Client: What is the target, and where does the binder sit on it?

Consultant: It is an archaeal adenylyl-sulfate kinase. The site spans several helices and loops, and is rich in arginine and lysine. Every structure and binding outcome here is a computer prediction, with nothing measured.

Client: Here is the target sequence: MLILICGLPATGKSTVARRLSKALGAEVLRTDIVRREIIDAPSYTEEEKALIYRVVFLMARYLIKNDVNVIIDGTFYRDSLRKQAQEIAGKQGKRFFLVETRCPEDIVLKRLEKRKKNLRSPSDADVDVYYKIKGLFEPIEEDHLIIDTGWNIKEGVKELVKKIKA

And the starting binder, a 77-residue minibinder: QNPFTLEDFKESLEEYQEYAEKYEEKEEYYEENGENDSELKAELDEAYEEYEDAEMEFDLAYDYFKDNGLFDEFLLQ

Structure prediction before any mutation:
């Protein structure tokens, strides 16, 4: 199966991906890790982003073709990219799930403020990036799975797993 | 329903402590062995992200217990 996780910065995508991976026996492909492995000096141009998505989708396609469960972890605010992931699974005759992480904005802002004060944090996400992505995030029109990471994420992931295995 | 049980709180604390220990061990190893090693740096950054995620889950459980006055029962155990 192929699972695409999408959501705004600091909405707990990595936490959900990690817990789903453990519960389902799935491999996690993180777009930020793939970029780091391929690009020595990231420029984040549209051409570079397009290349990274192509590599991630190529990896996902070959893994699911070989009966490996895959989770793609990234923001995926463009509907066209979400649809490409769905098409990849459909062409392989594999199940597809779109999982949107949501978190109350006040909780997100607390997380971002705490990270800003922490000089060790490797994340470069901040309040400005959060609102930029929020303004760019294209609506999800199809039925999909939603998890609220402002609550008990462990319980929320159990509910996702039940729906996925149903 | 109650979104956090006492067991949920204890588990989140244990995971937070476990990931904190893992991060401290990787940080110490990196300081001794990892200067200019990009792969070890990436492993250290990943361990820190896991620790931050565990802390975030613990903070949710802690804030729930605090905001709902549940620590009085916890303290009686």
């Amino acid at each position: 199966m192929l699972i695409l996780i999408c959501g705004l910065p600091a909405t707990g995508k990595s936490t959900v991906a990690r817990r789903l991976s453990k519960a389902l026996g799935a491999e996690v492909l993180r777009t930020d890790i793939v970029r780091r492995e391929i690009i020595d000096a990231p420029s984040y141009t549209e051409e570079e982003k397009a290349l990274i998505y192509r590599v991630v989708f190529l990896m996902a396609r070959y893994l699911i073709k070989n009966d490996v469960n895959v989770i793609i972890d990234g923001t995926f605010y463009r509907d066209s990219l979400r649809k490409q992931a769905q098409e990849i699974a459909g062409k392989q005759g594999k199940r597809f799930f779109l999982v949107e992480t949501r978190c109350p904005e006040d909780i997100v802002l607390k997380r971002l403020e705490k990270r800003k004060k922490n000089l060790r944090s490797p994340s470069d996400a901040d309040v400005d990036v959060y609102y930029k992505i929020k303004g760019l995030f294209e609506p999800i029109e199809e039925d999909h799975l939603i998890i609220d990471t402002g609550w008990n994420i462990k319980e929320g992931v159990k509910e996702l797993v039940k729906k996925i295995k149903a | 329903q109650n979104p956090f049980t006492l067991e949920d709180f204890k588990e989140s604390l244990e995971e937070y402590q476990e990931y904190a220990e893992k991060y401290e061990e990787k940080e110490e190893y990196y300081e001794e062995n990892g200067e200019n090693d990009s792969e070890l740096k990436a492993e250290l950054d990943e361990a820190y992200e896991e620790y931050e995620d565990a802390e975030m889950e613990f903070d949710l459980a802690y804030d729930y217990f605090k905001d709902n006055g549940l620590f009085d029962e916890f303290l009686l155990q």

My first mutant combines Tyr48Leu, Asp53Asn and Glu57Asn, all in binder helix 2. Tyr48 hydrogen-bonds to target Asn118 and lies against Arg120, Ser121 and Pro122. Asp53 bonds to target Ser14 and pairs with Arg18, while Glu57 pairs with Arg19 and touches Thr15 and Ile153. Would binding suffer?

Consultant: Yes, predicted binding suffers badly, so the start remains the parent sequence. The mutant has no reliable placement on the target. Removing an aromatic ring and two negative charges probably costs both packing and attraction, though the blame cannot be divided.

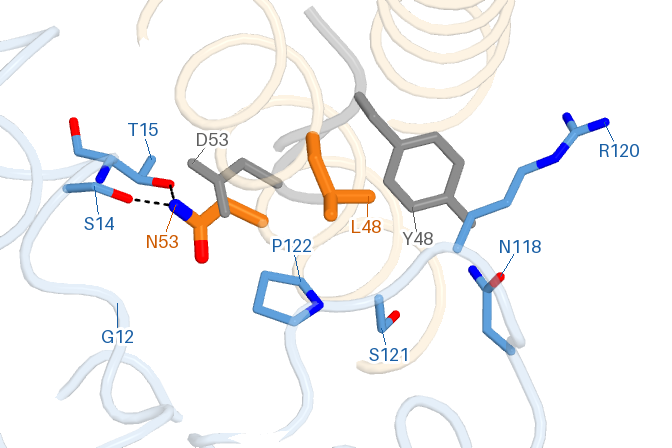
Tyr48Leu and Asp53Asn near target Ser14, Thr15, Asn118 and Arg120 to Pro122, with old side chains gray, new ones orange and target residues blue. Here and below, any dashes link polar atoms that lie close in one sampled model; a bond that most other predictions lack is treated as absent in the text.

Client: Glu49, in helix 2, forms a salt bridge with target Arg30 and rests on Pro122. Is Glu49Ala predicted to bind more strongly?

Consultant: No, it appears to bind more weakly, and we drop it. Its position on the target becomes uncertain. Alanine is short and uncharged, so the lost pairing with Arg30 is a likely cause.

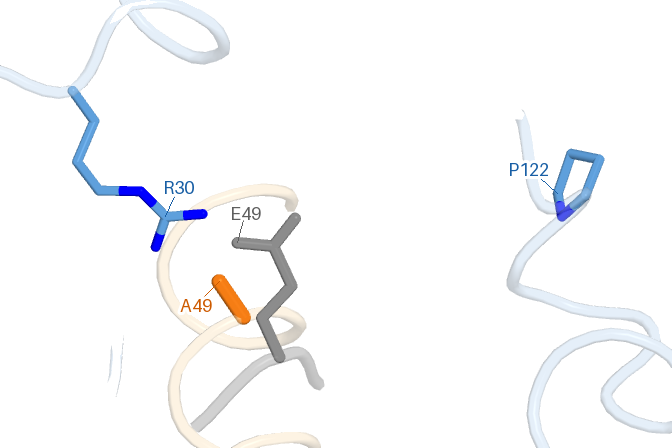
Glu49Ala beside target Arg30 and Pro122.

Client: Ser12, in helix 1, has no lasting contact with the target. Does Ser12Tyr bind less well than the parent sequence?

Consultant: No, it is predicted to bind better and becomes the parent sequence. Tyrosine packs against target Asn152 and Lys154, and hydrogen-bonds to Asn152 and the backbone of Ile153 and Lys154. Binder Glu15 also gains a salt bridge to Lys154. The ring seems to span a gap that serine cannot, delivering a hydroxyl to the far side.

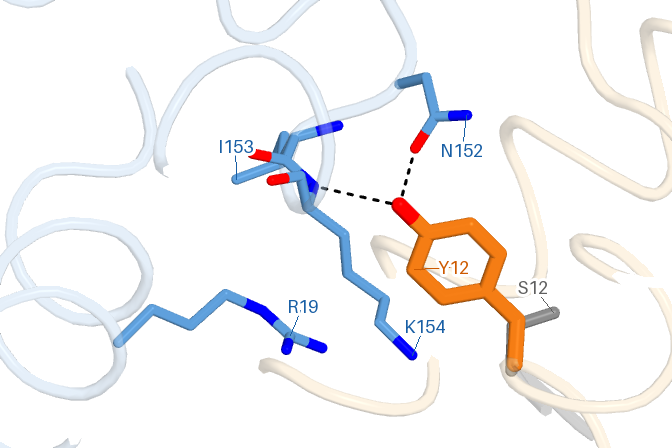
Ser12Tyr with target Arg19, Asn152, Ile153 and Lys154.

Client: Met56, in helix 2, lies against target Thr15, Arg111 and Ile153. Give me a call on Met56Asp: keep, cut, or indifferent?

Consultant: Indifferent; predicted binding is flat, so methionine stays. Aspartate forms salt bridges with target Arg111, Lys114 and Arg115 but leaves Thr15 and Ile153. The new attraction may simply offset the lost hydrophobic packing.

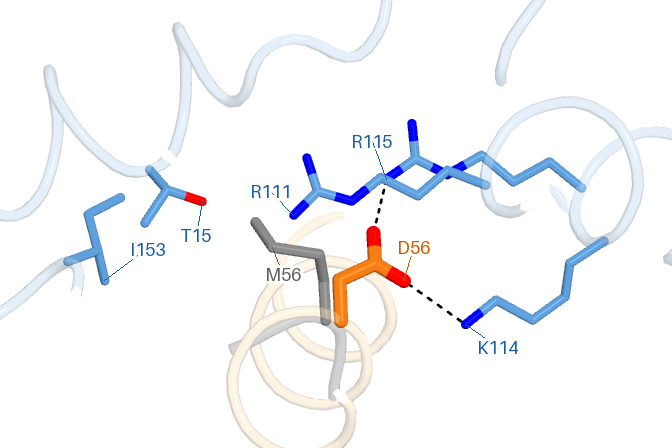
Met56Asp among target Thr15, Arg111, Lys114, Arg115 and Ile153.

Client: Next come Glu52Ala, Glu57Leu and Leu60Gly, all in helix 2. Glu52 hydrogen-bonds to target Ser121, Glu57 meets Thr15, Arg19 and Ile153, and Leu60 touches Ile107 and Gly150. What is your verdict?

Consultant: Strongly unfavourable; predicted binding falls a long way, and we discard the mutant. No dependable pose emerges. Polar contacts and leucine packing are removed together, and glycine can loosen a helix, so any of these could contribute.

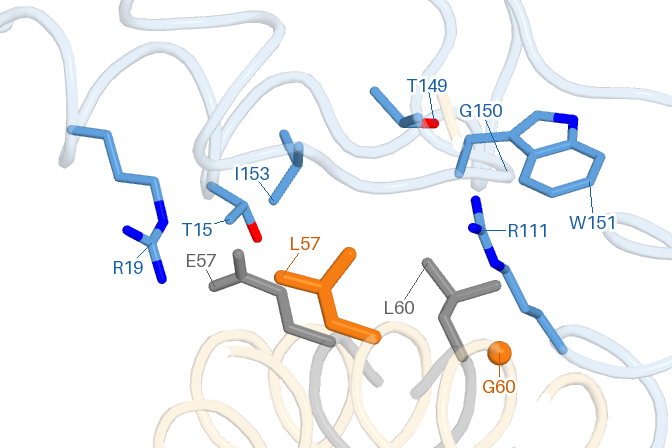
Glu57Leu and Leu60Gly near target Thr15, Arg19, Arg111, Thr149 to Trp151 and Ile153.

Client: Take Glu57Gln alone, at that glutamate pairing with target Arg19. Is it beneficial, detrimental, or neutral?

Consultant: Detrimental in the prediction, so Glu57 stays. Glutamine still touches target Ile153 and bonds to the backbone of Thr149, Trp151 and Ile153, but the Arg19 bridge is gone. Binder Tyr23 and Tyr48 also lose their hydrogen bonds to target Arg120 and Asn118. Since the size barely changes, charge is probably what matters here.

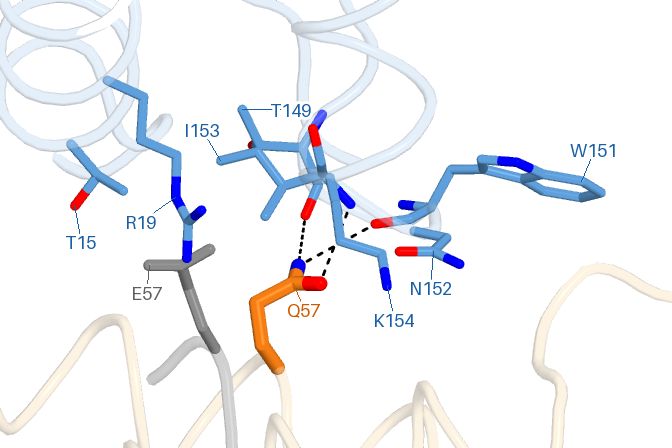
Glu57Gln with target Thr15, Arg19, Thr149 and Trp151 to Lys154.

Client: Ala42, early in helix 2, makes no consistent target contact. With Ala42Ile, would binding suffer?

Consultant: No, predicted binding improves, and this becomes the parent sequence. Isoleucine settles against target Ile33, Arg36 and Glu37, and binder Glu46 now touches Ile33 too. A larger hydrophobic side chain likely suits this patch because even charged residues have carbon stems to pack against.

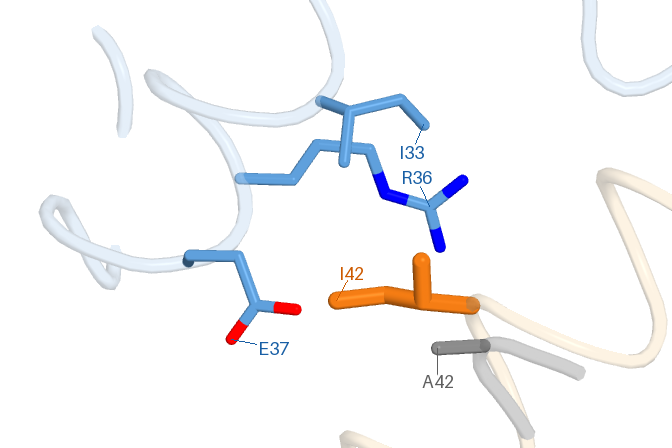
Ala42Ile against target Ile33, Arg36 and Glu37.

Client: Now Ile42His, Asp45Val and Met56Gln. Ile42 covers that patch, Asp45 in the same helix pairs with target Arg36 and Arg120 and touches Pro122, and Met56 contacts Arg111 and Ile153. Is stronger binding predicted?

Consultant: No, it appears weaker, and none of these is kept. Histidine trades the packing for a hydrogen bond to target Glu37, valine retains only Pro122, and glutamine only Arg111. Lost hydrophobic contact and lost salt bridges are both plausible causes.

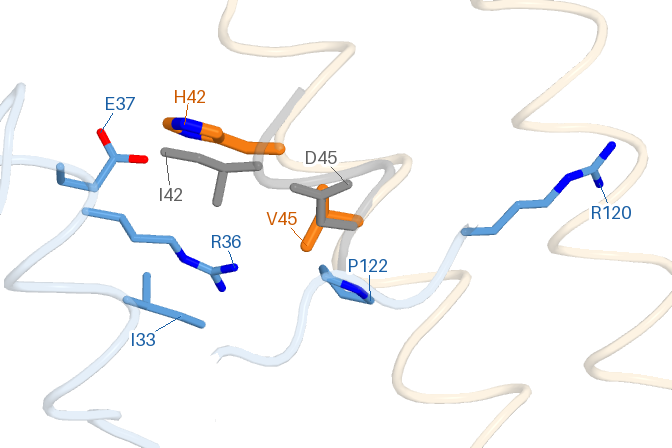
Asp45Val and Ile42His near target Ile33, Arg36, Glu37, Arg120 and Pro122.

Client: Consider Met56Asp again, now with Ile42 present and methionine touching target Arg111 and Ile153. Does it bind less well than the parent sequence?

Consultant: No, it is expected to bind about as well, and the parent sequence stands. Aspartate again gives up target Ile153 for salt bridges to Arg111, Lys114 and Arg115. The position seems to border both greasy and charged surface, and can use either.

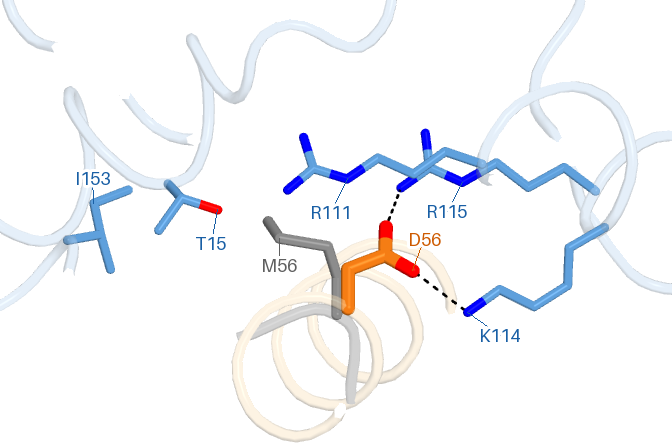
Met56Asp with target Thr15, Arg111, Lys114, Arg115 and Ile153.

Client: Try Asn2Pro, Glu46Ile and Phe71Leu. Asn2, in the opening loop, touches target Glu155; Glu46, in helix 2, touches Ile33; and Phe71, in helix 3, has no regular target contact. Keep, cut, or indifferent?

Consultant: Keep; predicted binding improves, and all three enter the parent sequence. Ile46 packs against target Ile33, while Pro2 and Leu71 make no sustained contact. Isoleucine is a natural partner for another isoleucine, but the contacts explain little and no swap can be credited alone.

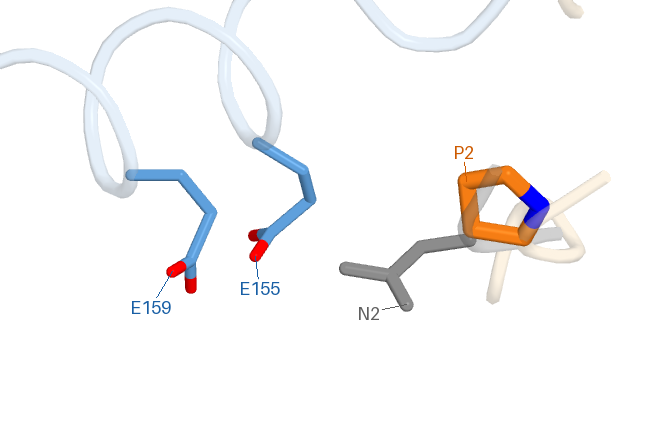
Asn2Pro near target Glu155 and Glu159.

Client: Ser38, at the start of helix 2, does not engage the target consistently. What verdict would you give Ser38Lys?

Consultant: Neutral; predicted binding is level, so serine remains. Lysine pairs with target Asp40, touches Glu37 and bonds to the backbone of Arg36 and Glu37. These contacts at the rim may gain little, because water competes for them and a flexible side chain must be held still.

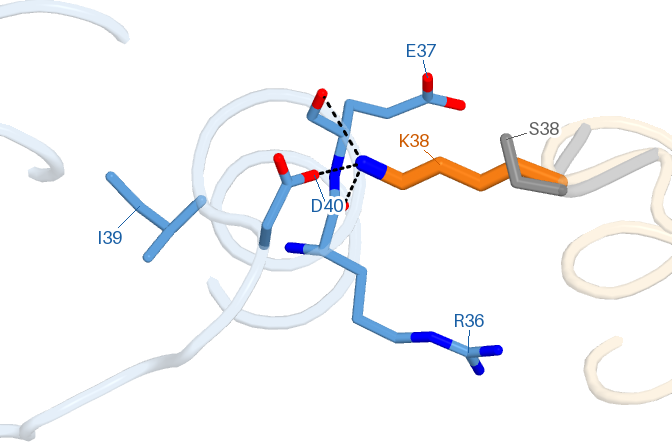
Ser38Lys by target Arg36, Glu37, Ile39 and Asp40.

Client: Glu31, in helix 1, has no stable target contact either. Choose a label for Glu31Asp: beneficial, detrimental, or neutral.

Consultant: Neutral by prediction, and not adopted. Aspartate also stays clear of the target, so shortening the side chain at the same charge probably changes little.

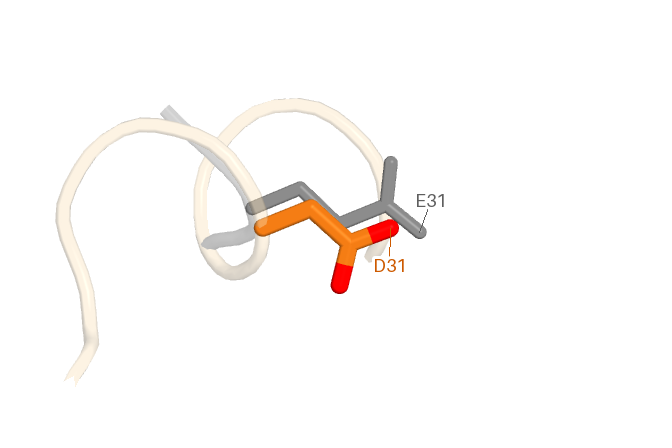
Glu31Asp, with no target residue near enough to draw.

Client: Leu44, in helix 2, only grazes target Arg120. If we made Leu44Pro, would binding suffer?

Consultant: Yes, predicted binding suffers, so leucine stays. Proline grazes Arg120 too, but binder Asp45 loses its packing on target Pro122, and Tyr48 on Ser121 and Pro122. Proline lacks the backbone hydrogen a helix needs, and likely distorts the stretch that presents those neighbours.

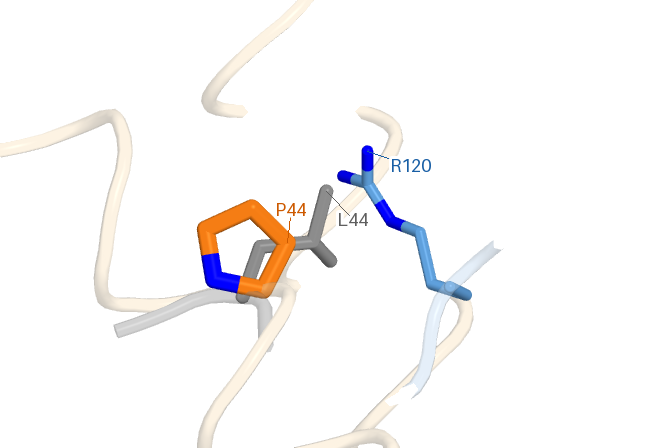
Leu44Pro beside target Arg120.

Client: Glu55, in helix 2, forms a salt bridge with target Lys114. Is Glu55Gln predicted to bind more strongly?

Consultant: No, it appears comparable, and we leave the parent sequence alone. Glutamine hardly reaches Lys114, and binder Asp45 loses its bridge to target Arg120. Binder Asp59 also pairs with Lys114, which may make the charge at 55 dispensable.

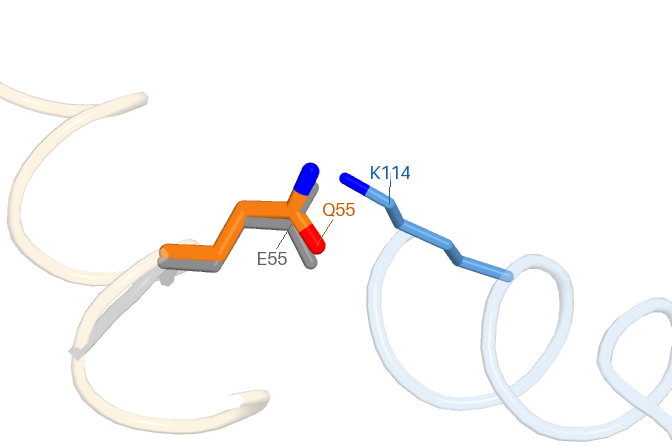
Glu55Gln beside target Lys114.

Client: Glu50, midway along helix 2, rests against target Arg18. Does Glu50Pro bind less well than the parent sequence?

Consultant: Yes, less well in the model, so it is dropped. Proline still touches Arg18, but contacts shift elsewhere: binder Tyr19 and Tyr23 lose their hydrogen bonds to target Arg18 and Arg120. A disturbed helix is a likely reason, perhaps along with the missing negative charge.

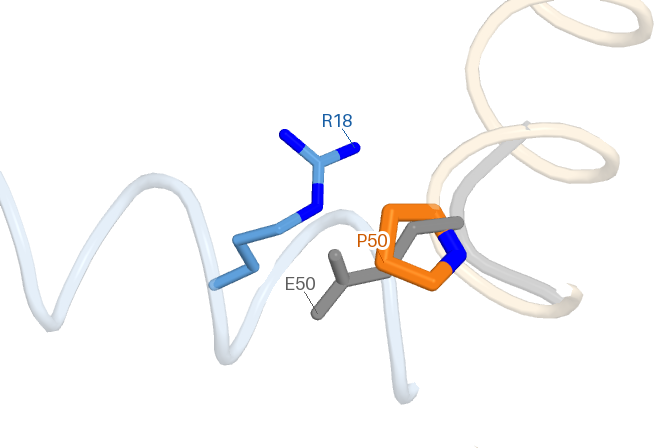
Glu50Pro beside target Arg18.

Client: Glu11, in helix 1, pairs with target Lys154. What is your call on Glu11Asp?

Consultant: Indifferent; predicted binding holds steady, and glutamate stays. Aspartate keeps the salt bridge, presumably because the flexible lysine can meet an acid of either length.

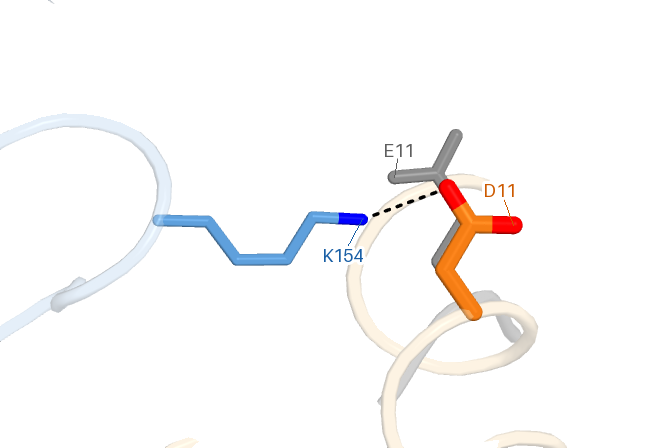
Glu11Asp beside target Lys154.

Client: Now combine Pro2Lys, Ser38Lys and Met56Asp. Pro2 and Ser38 have no persistent target contacts, and Met56 lies against target Arg111 and Ile153. Your verdict?

Consultant: Neutral; predicted binding is about the same, so the parent sequence stands. Lys2 only brushes target Trp151, Asn152, Glu155 and Glu159. Lys38 again pairs with target Asp40, and Asp56 with Arg111, Lys114 and Arg115. As with those two swaps separately, the added salt bridges seem to bring no net gain.

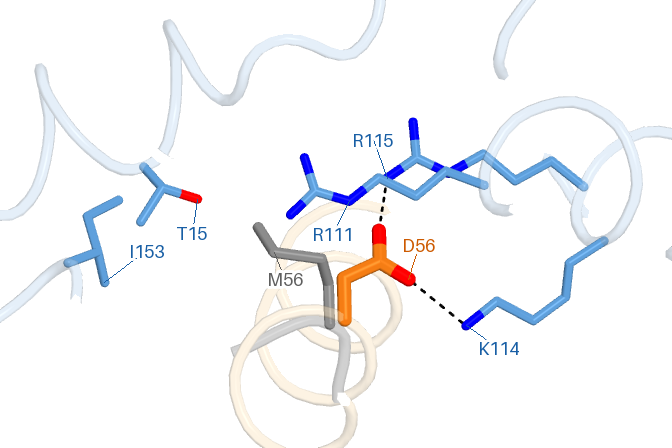
Met56Asp amid target Thr15, Arg111, Lys114, Arg115 and Ile153.

Client: Which design comes out best overall?

Consultant: The one carrying Asn2Pro, Ser12Tyr, Ala42Ile, Glu46Ile and Phe71Leu. It is predicted to bind far better than the start, with a confidently modelled interface.

Its sequence is: QPPFTLEDFKEYLEEYQEYAEKYEEKEEYYEENGENDSELKIELDIAYEEYEDAEMEFDLAYDYFKDNGLLDEFLLQ

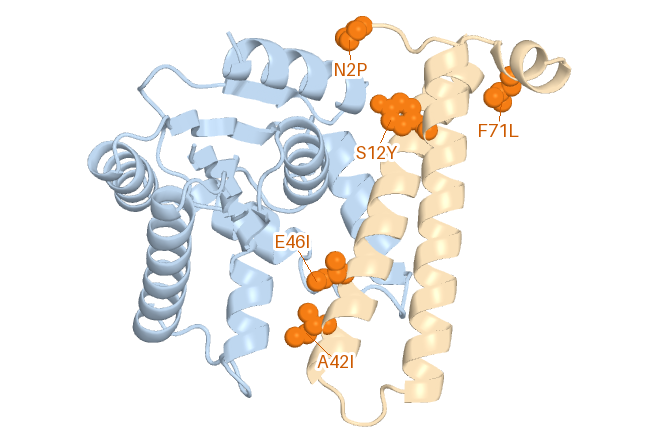
The final complex, with the target pale blue, the binder pale orange and side chains that differ from the start as orange spheres.

Client: So what does this target want from a binder?

Consultant: The predictions favor an unbroken, acidic helix 2 facing the target's arginines. The clearest cases are binder Glu49 at target Arg30 and Glu57 at Arg19. Binder Asp45, Tyr48, Glu52, Asp53 and Leu60 also line the interface and look worth keeping, though each changes only alongside other swaps.

They also favor larger side chains where small ones fall short: tyrosine at binder position 12, reaching target Asn152 to Lys154, and isoleucine at 42, against target Ile33. Isoleucine at 46 joins that patch, with its own contribution unresolved.

Binder position 56 accepts methionine or aspartate, 11 and 31 either acid, 55 glutamine, and 38 lysine, all without predicted gain. The predictions argue against proline within helix 2, even where it scarcely touches the target, against neutralizing Glu49 or Glu57, and against assuming that every added salt bridge helps.